The target is a MerR family DNA-binding transcriptional regulator from Actinomycetes.

Target sequence: MSGLLRLLDAAHARLDTERRDLALAREAAQLIAAEPIADVRPSDAMGVSELAAALGVRPSTLRHWDAEGLVVPRRGVGEARRYTPADVRDARIVVQLRRAGYRIGPLRELVPRFRRAGRSDDVLAALTARDADVDARSRALLEGTAALAALLAGR

Starting minibinder: MSLKEKVKELRRRVEEYMERVGDPRKSNFAEFFMRFAELNFEAGSPYVEAAMEKVESFMEDFGNQ

Modelled complex:
Amino acid sequence: MSGLLRLLDAAHARLDTERRDLALAREAAQLIAAEPIADVRPSDAMGVSELAAALGVRPSTLRHWDAEGLVVPRRGVGEARRYTPADVRDARIVVQLRRAGYRIGPLRELVPRFRRAGRSDDVLAALTARDADVDARSRALLEGTAALAALLAGR
Amino acid sequence: MSLKEKVKELRRRVEEYMERVGDPRKSNFAEFFMRFAELNFEAGSPYVEAAMEKVESFMEDFGNQ
Repeated sequence: MSGLLRLLDAAHARLDTERRDLALAREAAQLIAAEPIADVRPSDAMGVSELAAALGVRPSTLRHWDAEGLVVPRRGVGEARRYTPADVRDARIVVQLRRAGYRIGPLRELVPRFRRAGRSDDVLAALTARDADVDARSRALLEGTAALAALLAGR
Repeated sequence: MSLKEKVKELRRRVEEYMERVGDPRKSNFAEFFMRFAELNFEAGSPYVEAAMEKVESFMEDFGNQ
């Protein structure tokens, strides 16, 4: 009995956290898309250490994102990583979404779409699809809760 | 066994359970919470295994009519 009630409590708390994270991710994507990346000169490309310092992350974080296909810089002289202004913008978006609690797996699906479109529209569409997914899980949980209540009432 | 295979196997067990029990309230709970687990798996949620364990525990606790 209490195990099922605790499961329902945990499931509701998880969904609420996911909704808050999605709302923050949507807000971050909209804010970044609406503002120019003022601290990045269009003609300048950054190395991994320079960008890491600018973003407040470790260089290993950027290398990990490269390895995961999340933010993949060009290779310049000596195979050094060179982050274009577009790569810098993508990395800033990833920082904001990671700080909002968004995991790397879902971000791998979103960031290529954002990069391909060059606009926030594909990112917002992906976040809208995630909203619909959360709603479907909420409805399943609501129906399960109602079924449990009916079971308990008939005991 | 992979998480995907575990989810599919649990779905089969839930369907067998629902056919076996005569109580629609037990069937409805098992089905809707199994669907919750499946939707979490599709979403890449870390909650999948916890949800699956509770479906299994429910079927064990409420397997007798």

All structures and binding outcomes described here were computed, and none was measured in an experiment.

## Mutant 1: K54I

K54I, in helix 3 of the binder, improved the modelled interface. The lysine had rested against target L7, whereas isoleucine reached both L7 and L8. A branched hydrocarbon is probably a better neighbour for two leucines than a flexible chain ending in a charge. Helix 2 adjusted too: binder F33 traded target L7 for L8 and G144, and binder F36 picked up target A140. This mutant became the working design.

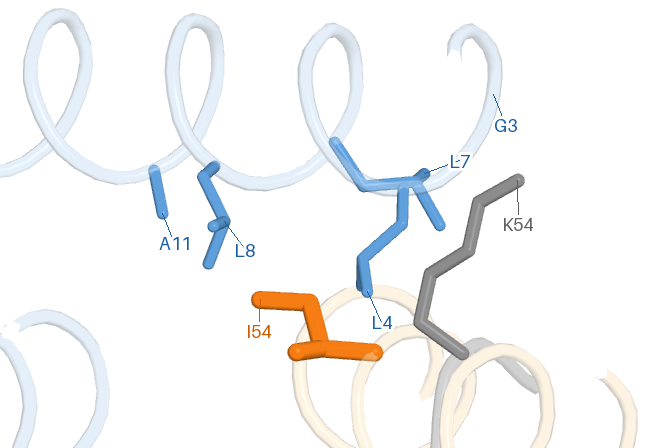
Binder K54I, with the old side chain in gray, the new one in orange, and target G3, L4, L7, L8 and A11 in blue. The close-ups each come from a single predicted structure, whose polar contacts are dashed; only those that persist from model to model count as bonds in the text.

## Mutant 2: K26S/A43R/E53R

K26S/A43R/E53R was predicted to weaken binding greatly. In the working design, binder K26 lay against target L151, binder E53 lay against target L7, and binder A43 just grazed target D133 and R137. The mutant could not be placed reliably on the target, so there were no new contacts to read. Serine may have been too short to cover L151, or arginine at 43 may have crowded and repelled target R137, but neither was tested alone. The working design stayed as it was.

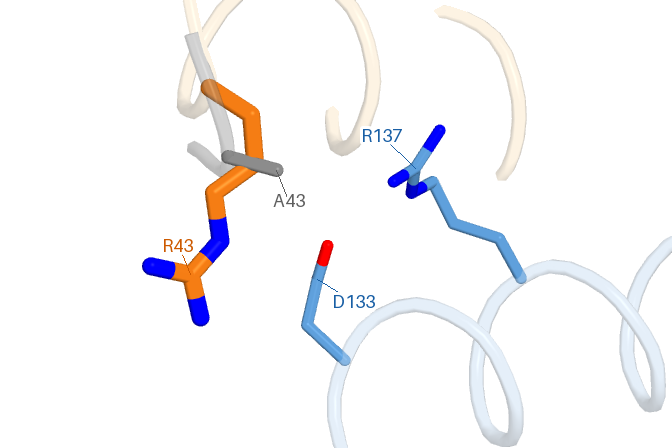
Binder A43R beside target D133 and R137.

## Mutant 3: R25V/F33H/E53F

With R25V/F33H/E53F, the modelled interface deteriorated sharply, and the set was dropped. Binder R25 had touched target A150 and L151 and hydrogen-bonded to the A150 backbone. Binder F33 had sat among target L8, L141 and G144, with binder E53 next to target L7. No dependable binding arrangement emerged for the mutant. A polar histidine in the greasy site around position 33 is a plausible cause, although valine also could not have made the arginine's hydrogen bond.

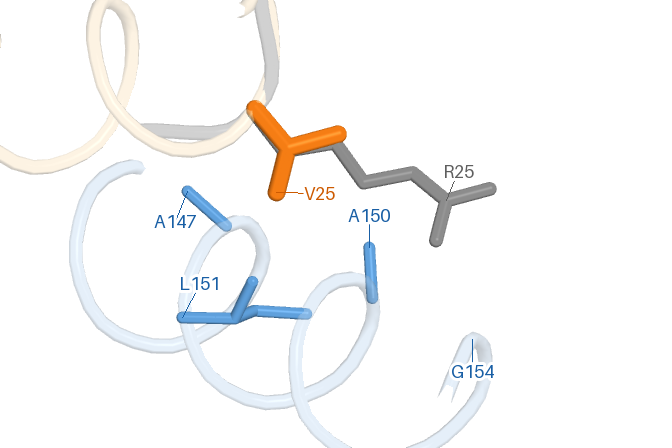
Binder R25V with target A147, A150, L151 and G154.

## Mutant 4: F36M

The single substitution F36M was predicted to be very harmful. From helix 2, the phenylalanine had spanned target A11, R137, A140 and L141, linking two stretches that are far apart in the target's sequence. Methionine held on to R137 and L141 but lost both alanines. Hydrophobicity alone therefore seemed insufficient here, probably because a thin, flexible chain cannot fill the space above those small residues as a flat ring does. F36 was retained.

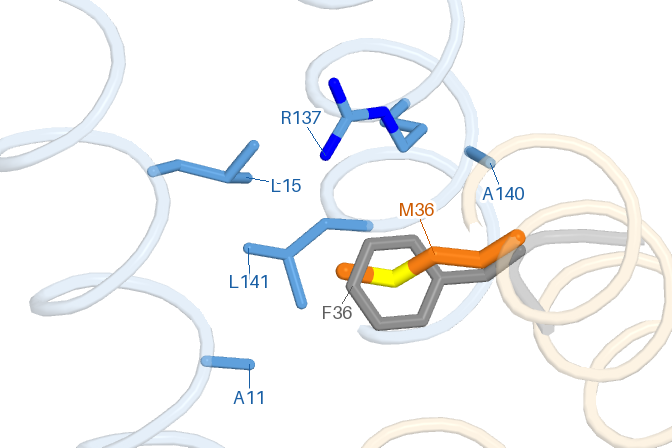
Binder F36M among target A11, L15, R137, A140 and L141.

## Mutant 5: F29M/Y47D/D61L

F29M/Y47D/D61L was predicted to strengthen binding. In helix 2, binder F29 had contacted target L4, G144 and L148, while methionine settled against A147, L148 and L151. At loop position 47, aspartate kept the tyrosine's contact with target R14 and added a salt bridge. In helix 3, binder D61 had hardly reached target M1, but leucine lay against both M1 and L4.

There were losses as well: binder F36 left target A140, and binder F58 left target L4 and L151. Each substitution made chemical sense, and this comparison could not say which mattered. All three went into the working design.

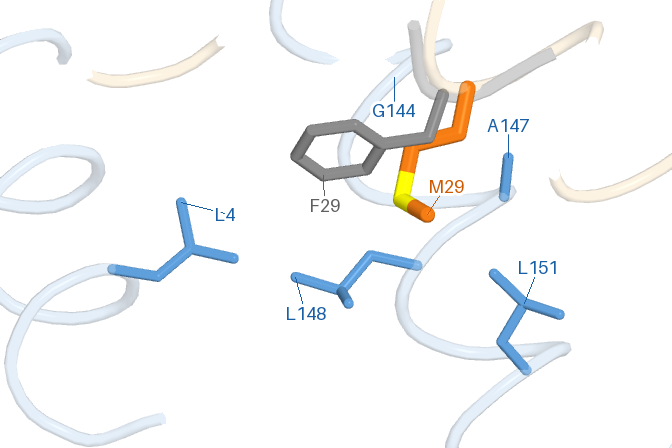
Binder F29M with target L4, G144, A147, L148 and L151.

## Mutant 6: F36W/N40Q/D47G

Predicted binding weakened severely with F36W/N40Q/D47G, which was not kept. Binder F36 had contacted target A11, R137 and L141, binder N40 had hydrogen-bonded to R137, and binder D47 had paired with target R14. The mutant's position on the target was too uncertain to interpret. Tryptophan may have been too bulky, the longer glutamine may have misplaced its amide, and glycine would have removed the salt bridge while loosening the loop.

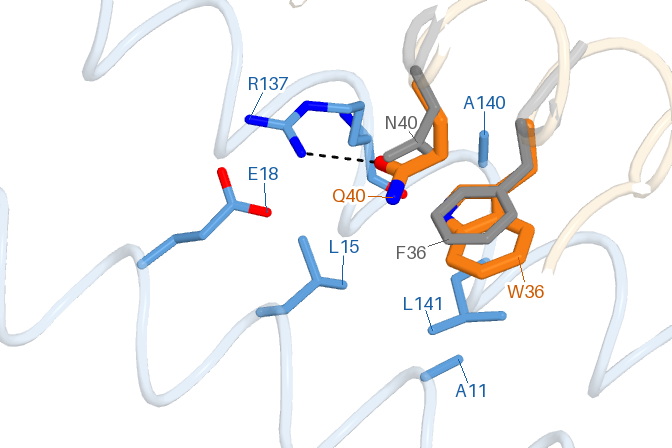
Binder F36W/N40Q with target A11, L15, E18, R137, A140 and L141.

## Mutant 7: M29L/L39F/D47Q

M29L/L39F/D47Q made the modelled interface deteriorate badly. Leucine at 29 kept target A147 and L148 but exchanged L151 for G144. Phenylalanine at 39 added target A140 to the existing contacts with A136 and R137. Glutamine at 47 stayed beside target R14 without a salt bridge, and binder F33 lost target L141. One reading is that the altered side chains shifted helix 2 enough to disturb F33, though no single substitution could be blamed. The working design was unchanged.

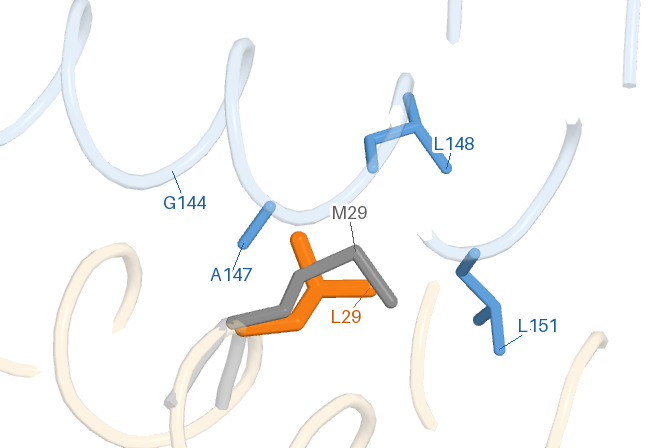
Binder M29L near target G144, A147, L148 and L151.

## Mutant 8: D47Y

D47Y, which restored the starting residue, was predicted to be harmless but no real help. Tyrosine still leaned on target R14, while the salt bridge disappeared. An aromatic ring can interact favorably with arginine, which may have made up the difference. The result suggested that the salt bridge was dispensable and that Y47D had not driven the gain in mutant 5. The working design kept D47.

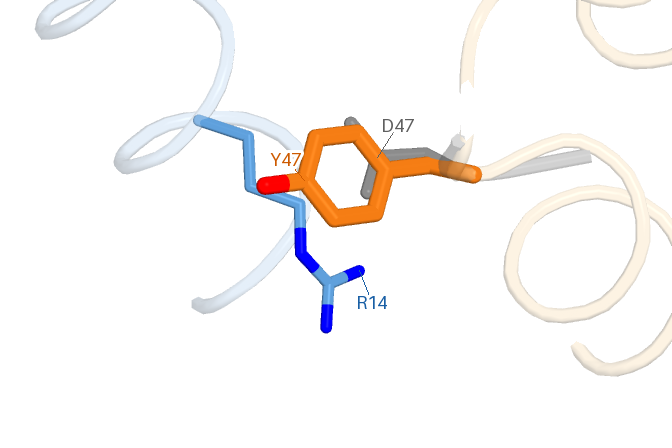
Binder D47Y next to target R14.

## Mutant 9: F32P

F32P left predicted binding about where it was. Phenylalanine had touched target E143, and proline touched both E143 and G144. Proline often strains a helix because it lacks a backbone NH, yet no net cost showed at this point in helix 2. The large ring apparently contributed little beside the glutamate, in contrast to the ring at binder position 36. The substitution was not adopted here.

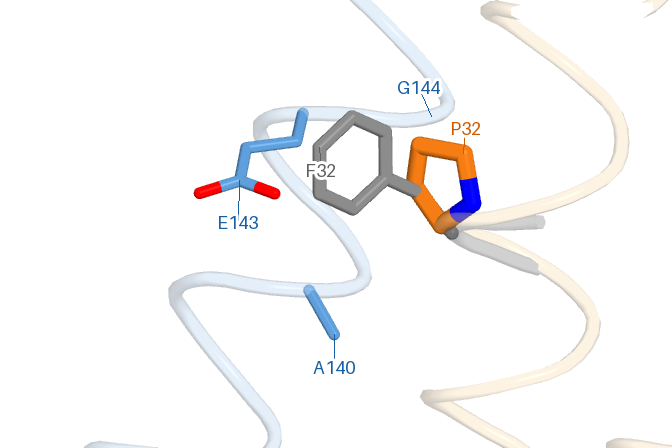
Binder F32P with target A140, E143 and G144.

## Mutant 10: S57N

The modelled interface neither improved nor deteriorated with S57N. The helix 3 serine had only skimmed target L4 and L7. Asparagine made fuller contact with L7, and binder F62 gained target L152. A polar amide probably earns little from lying against a leucine, which may be why the added contact brought no advantage. S57 remained in the working design.

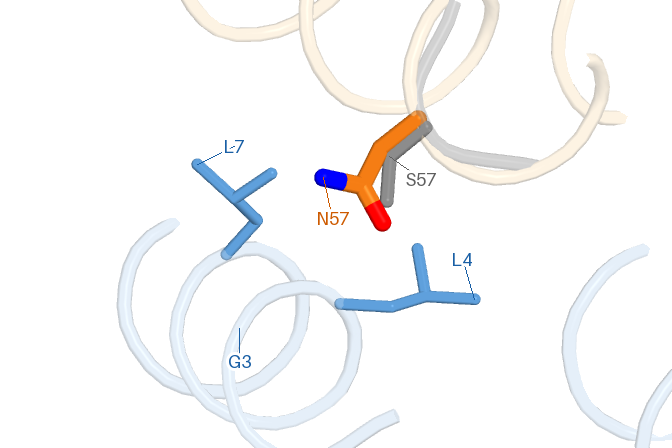
Binder S57N alongside target G3, L4 and L7.

## Mutant 11: L39E/D47T/S57V

L39E/D47T/S57V was predicted to be strongly harmful and was discarded. Binder L39 had covered target A136 and R137, binder D47 had formed the salt bridge with target R14, and binder S57 had been at the fringe of target L4 and L7. The mutant gave no trustworthy complex. Glutamate might look like a partner for R137, but leucine was probably using the hydrocarbon part of that arginine and the adjacent alanine, where burying a charge would be costly. The other two substitutions could also have contributed.

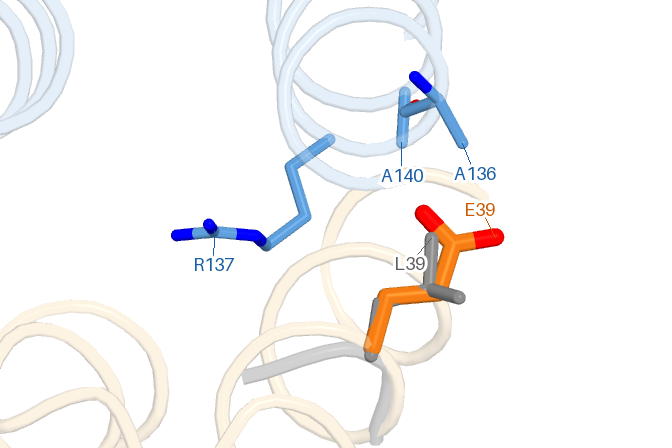
Binder L39E with target A136, R137 and A140.

## Mutant 12: F32G/F36Y/A43S

F32G/F36Y/A43S was predicted to be roughly neutral, so the working design stood. Glycine at 32 gave up target E143 and only brushed A140 and G144. Tyrosine at 36 preserved the contacts with target A11, R137 and L141 and added A140, which binder R35 also reached. Serine at 43 stayed as marginal to target D133 and R137 as alanine had been. Set beside F36M, this suggested that position 36 needed a six-membered aromatic ring and had room for a hydroxyl.

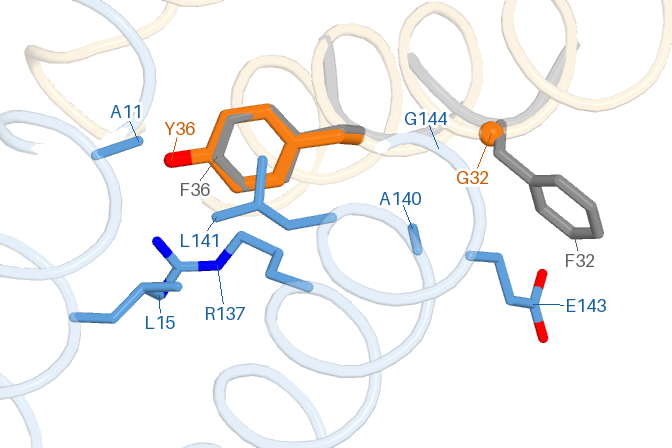
Binder F32G/F36Y with target A11, R137, A140, L141, E143 and G144.

## Mutant 13: D23E/F32S/F36Y

Little changed in predicted binding with D23E/F32S/F36Y. Binder D23, in a loop, had made glancing contact with target L151, and glutamate found no consistent partner. Serine at 32 still touched target E143, while tyrosine at 36 matched the phenylalanine's contacts with target A11, R137 and L141. Once more, it seemed that the ring at 32 could go while one remained at 36. None of these substitutions was carried forward.

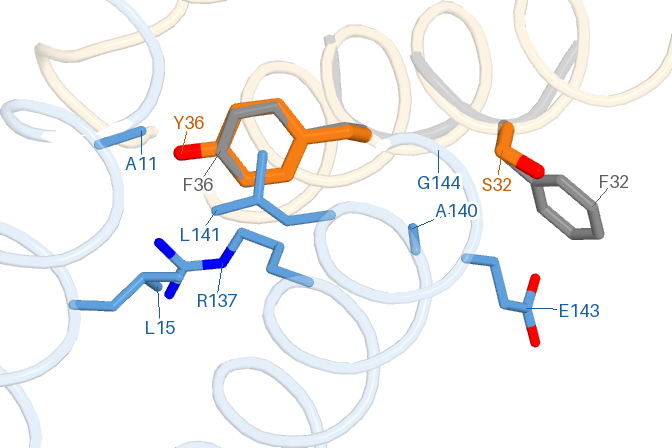
Binder F32S/F36Y near target A11, R137, L141 and E143.

## Mutant 14: L61D

The reversion L61D was predicted to be harmless, with no gain either. Leucine's packing against target M1 and L4 gave way to a hydrogen bond from aspartate to the M1 backbone. Binder F58 regained target L4, perhaps compensating. Since positions 47 and 61 could each be reverted without clear cost, F29M became the likeliest source of the gain in mutant 5, though only by elimination. The working design retained L61.

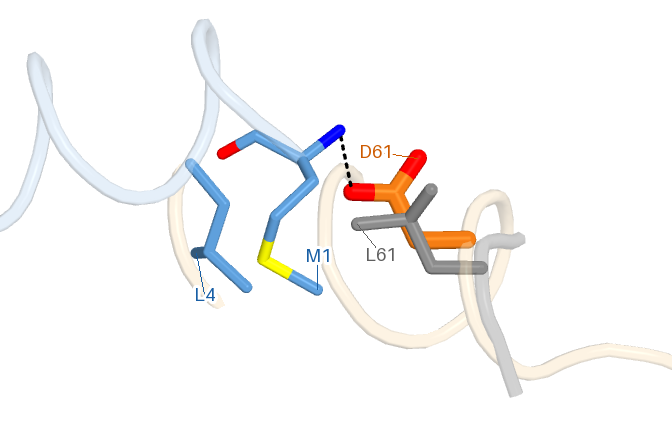
Binder L61D beside target M1 and L4.

## Mutant 15: F32R/I54L/S57V

F32R/I54L/S57V produced a modelled interface about as good as the working design's and was not taken up. Arginine at 32 formed a salt bridge with target E143 and touched G144. Leucine at 54 covered target L7 and L8 as isoleucine had, and valine at 57 engaged target L4 and L7 more fully than serine. Elsewhere, binder F36 gained target A140 and binder F62 lost target M1. Position 54 appeared to accept either branched hydrophobe. The new charge pair may have added little because water competes for such groups at the edge of an interface.

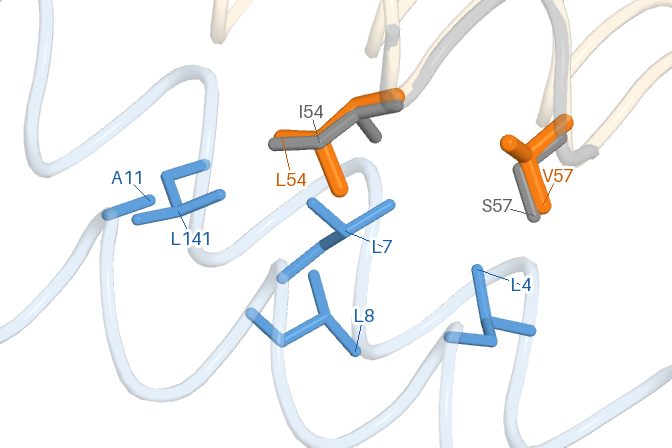
Binder I54L/S57V with target L4, L7, L8, A11 and L141.

## Mutant 16: F32Y/F33Y/A50I

F32Y/F33Y/A50I was predicted neither to strengthen nor to weaken binding. Tyrosine at 33 kept target L8, L141 and G144, and it added hydrogen bonds to the backbone of G144 and T145 and to the T145 side chain. Tyrosine at 32 touched target G144 as well as E143. Isoleucine at 50 reached target A11, whereas alanine had only grazed R14. The hydrogen bonds may simply have repaid the cost of taking a hydroxyl out of water. The working design was left alone.

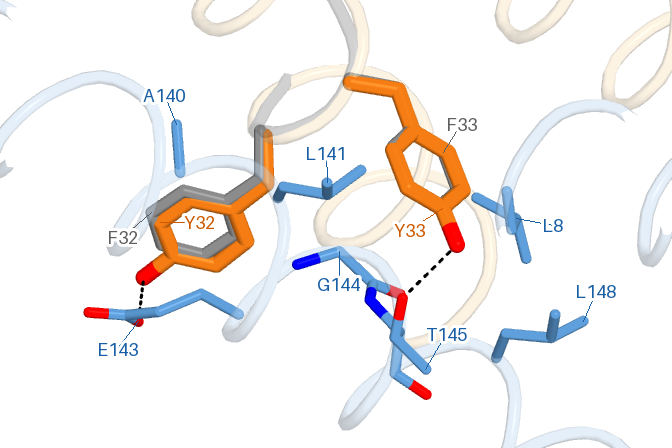
Binder F32Y/F33Y among target L8, L141, E143, G144 and T145.

## Mutant 17: R25W/D47T/S57Q

A large deterioration of the modelled interface followed R25W/D47T/S57Q. Binder R25 had contacted target L151 and R155, with a hydrogen bond to the R155 backbone. Tryptophan lost that bond while spreading onto target A147 and A150. Threonine at 47 lost the salt bridge and scarcely reached target R14, which binder P46 now touched. Glutamine at 57 lay against target L7 and hydrogen-bonded to the L4 backbone.

The lost polar interactions at 25 and 47 may have outweighed the extra packing. D47T had also been present in mutant 11, but it was never isolated. The set was rejected.

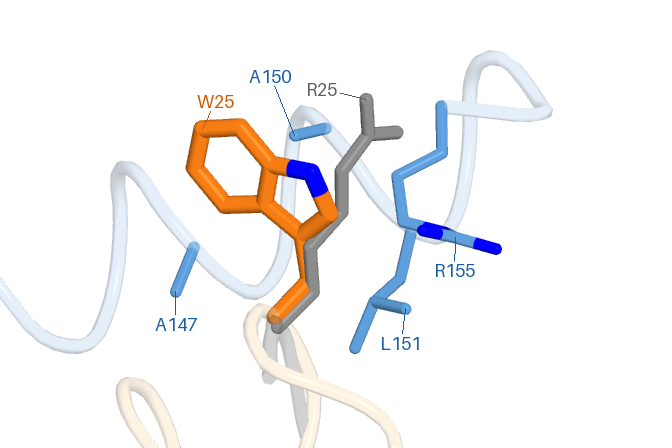
Binder R25W with target A147, A150, L151 and R155.

## Mutant 18: M29V/F32P/D47Y

M29V/F32P/D47Y was predicted to be helpful and became the working design. Valine at 29 touched target A147, L148 and L151, just as methionine had. Proline at 32 added target G144 to E143, and tyrosine at 47 rested on target R14 without the salt bridge. Meanwhile, in helix 3, binder F58 gained target L148 and L151, and binder F62 gained target L152.

F32P and D47Y had each been neutral alone, which pointed to M29V or to an effect of the combination. Possibly the compact valine covered the same patch while leaving the helix 3 rings room to approach.

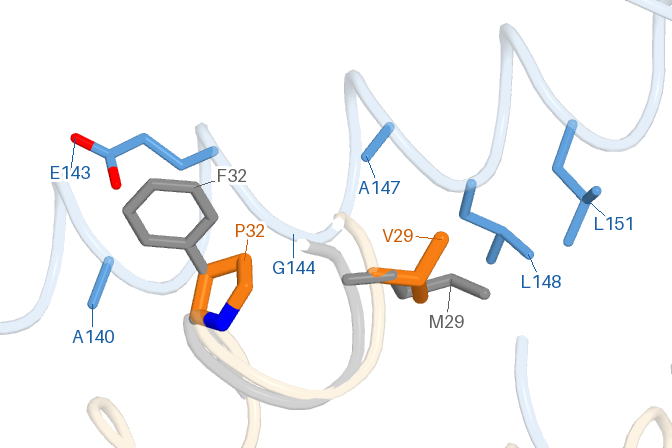
Binder M29V/F32P with target E143, G144, A147, L148 and L151.

## The resulting design and what the target favors

Mutant 18 was the best of the series, with a confidently modelled interface and far stronger predicted binding than the starting design. It differed from the start by F29V/F32P/K54I/D61L, since position 47 had returned to tyrosine.

Final minibinder: MSLKEKVKELRRRVEEYMERVGDPRKSNVAEPFMRFAELNFEAGSPYVEAAMEIVESFMELFGNQ

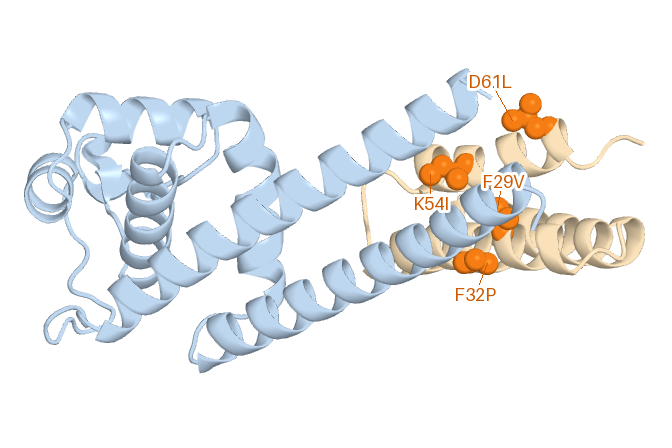
The whole final complex, with the target in pale blue, the binder in pale orange and the side chains that differ from the start as orange spheres.

The predictions favor a mainly hydrophobic face, built from binder helices 2 and 3, over target L4, L7, L8, L141, L148 and L151. At its centre, binder positions 33 and 36 suit phenylalanine, with tyrosine tolerated in the combinations tried. Position 54 suits isoleucine or leucine against target L7 and L8. The better designs had valine or methionine at 29, reaching target A147, L148 and L151, and the best also brought binder F58 and F62 onto that patch.

Around this core, the predictions support keeping binder L39 and N40 against target R137, binder R25 and K26 near the target's C-terminal end, and tyrosine or aspartate at 47 beside target R14, although most of that evidence came from combined substitutions. Binder position 32 accepted very different side chains, and 57 and 61 also had some freedom.

The clearest things to avoid are methionine at 36 and lysine at 54. Histidine at 33, tryptophan at 36, leucine at 29, glutamate or phenylalanine at 39, arginine at 43, and glycine, threonine or glutamine at 47 deserve caution, since they appeared only in combinations predicted to be very harmful. Overall, the predictions favor well-fitted nonpolar side chains, while extra salt bridges and hydrogen bonds brought no clear benefit.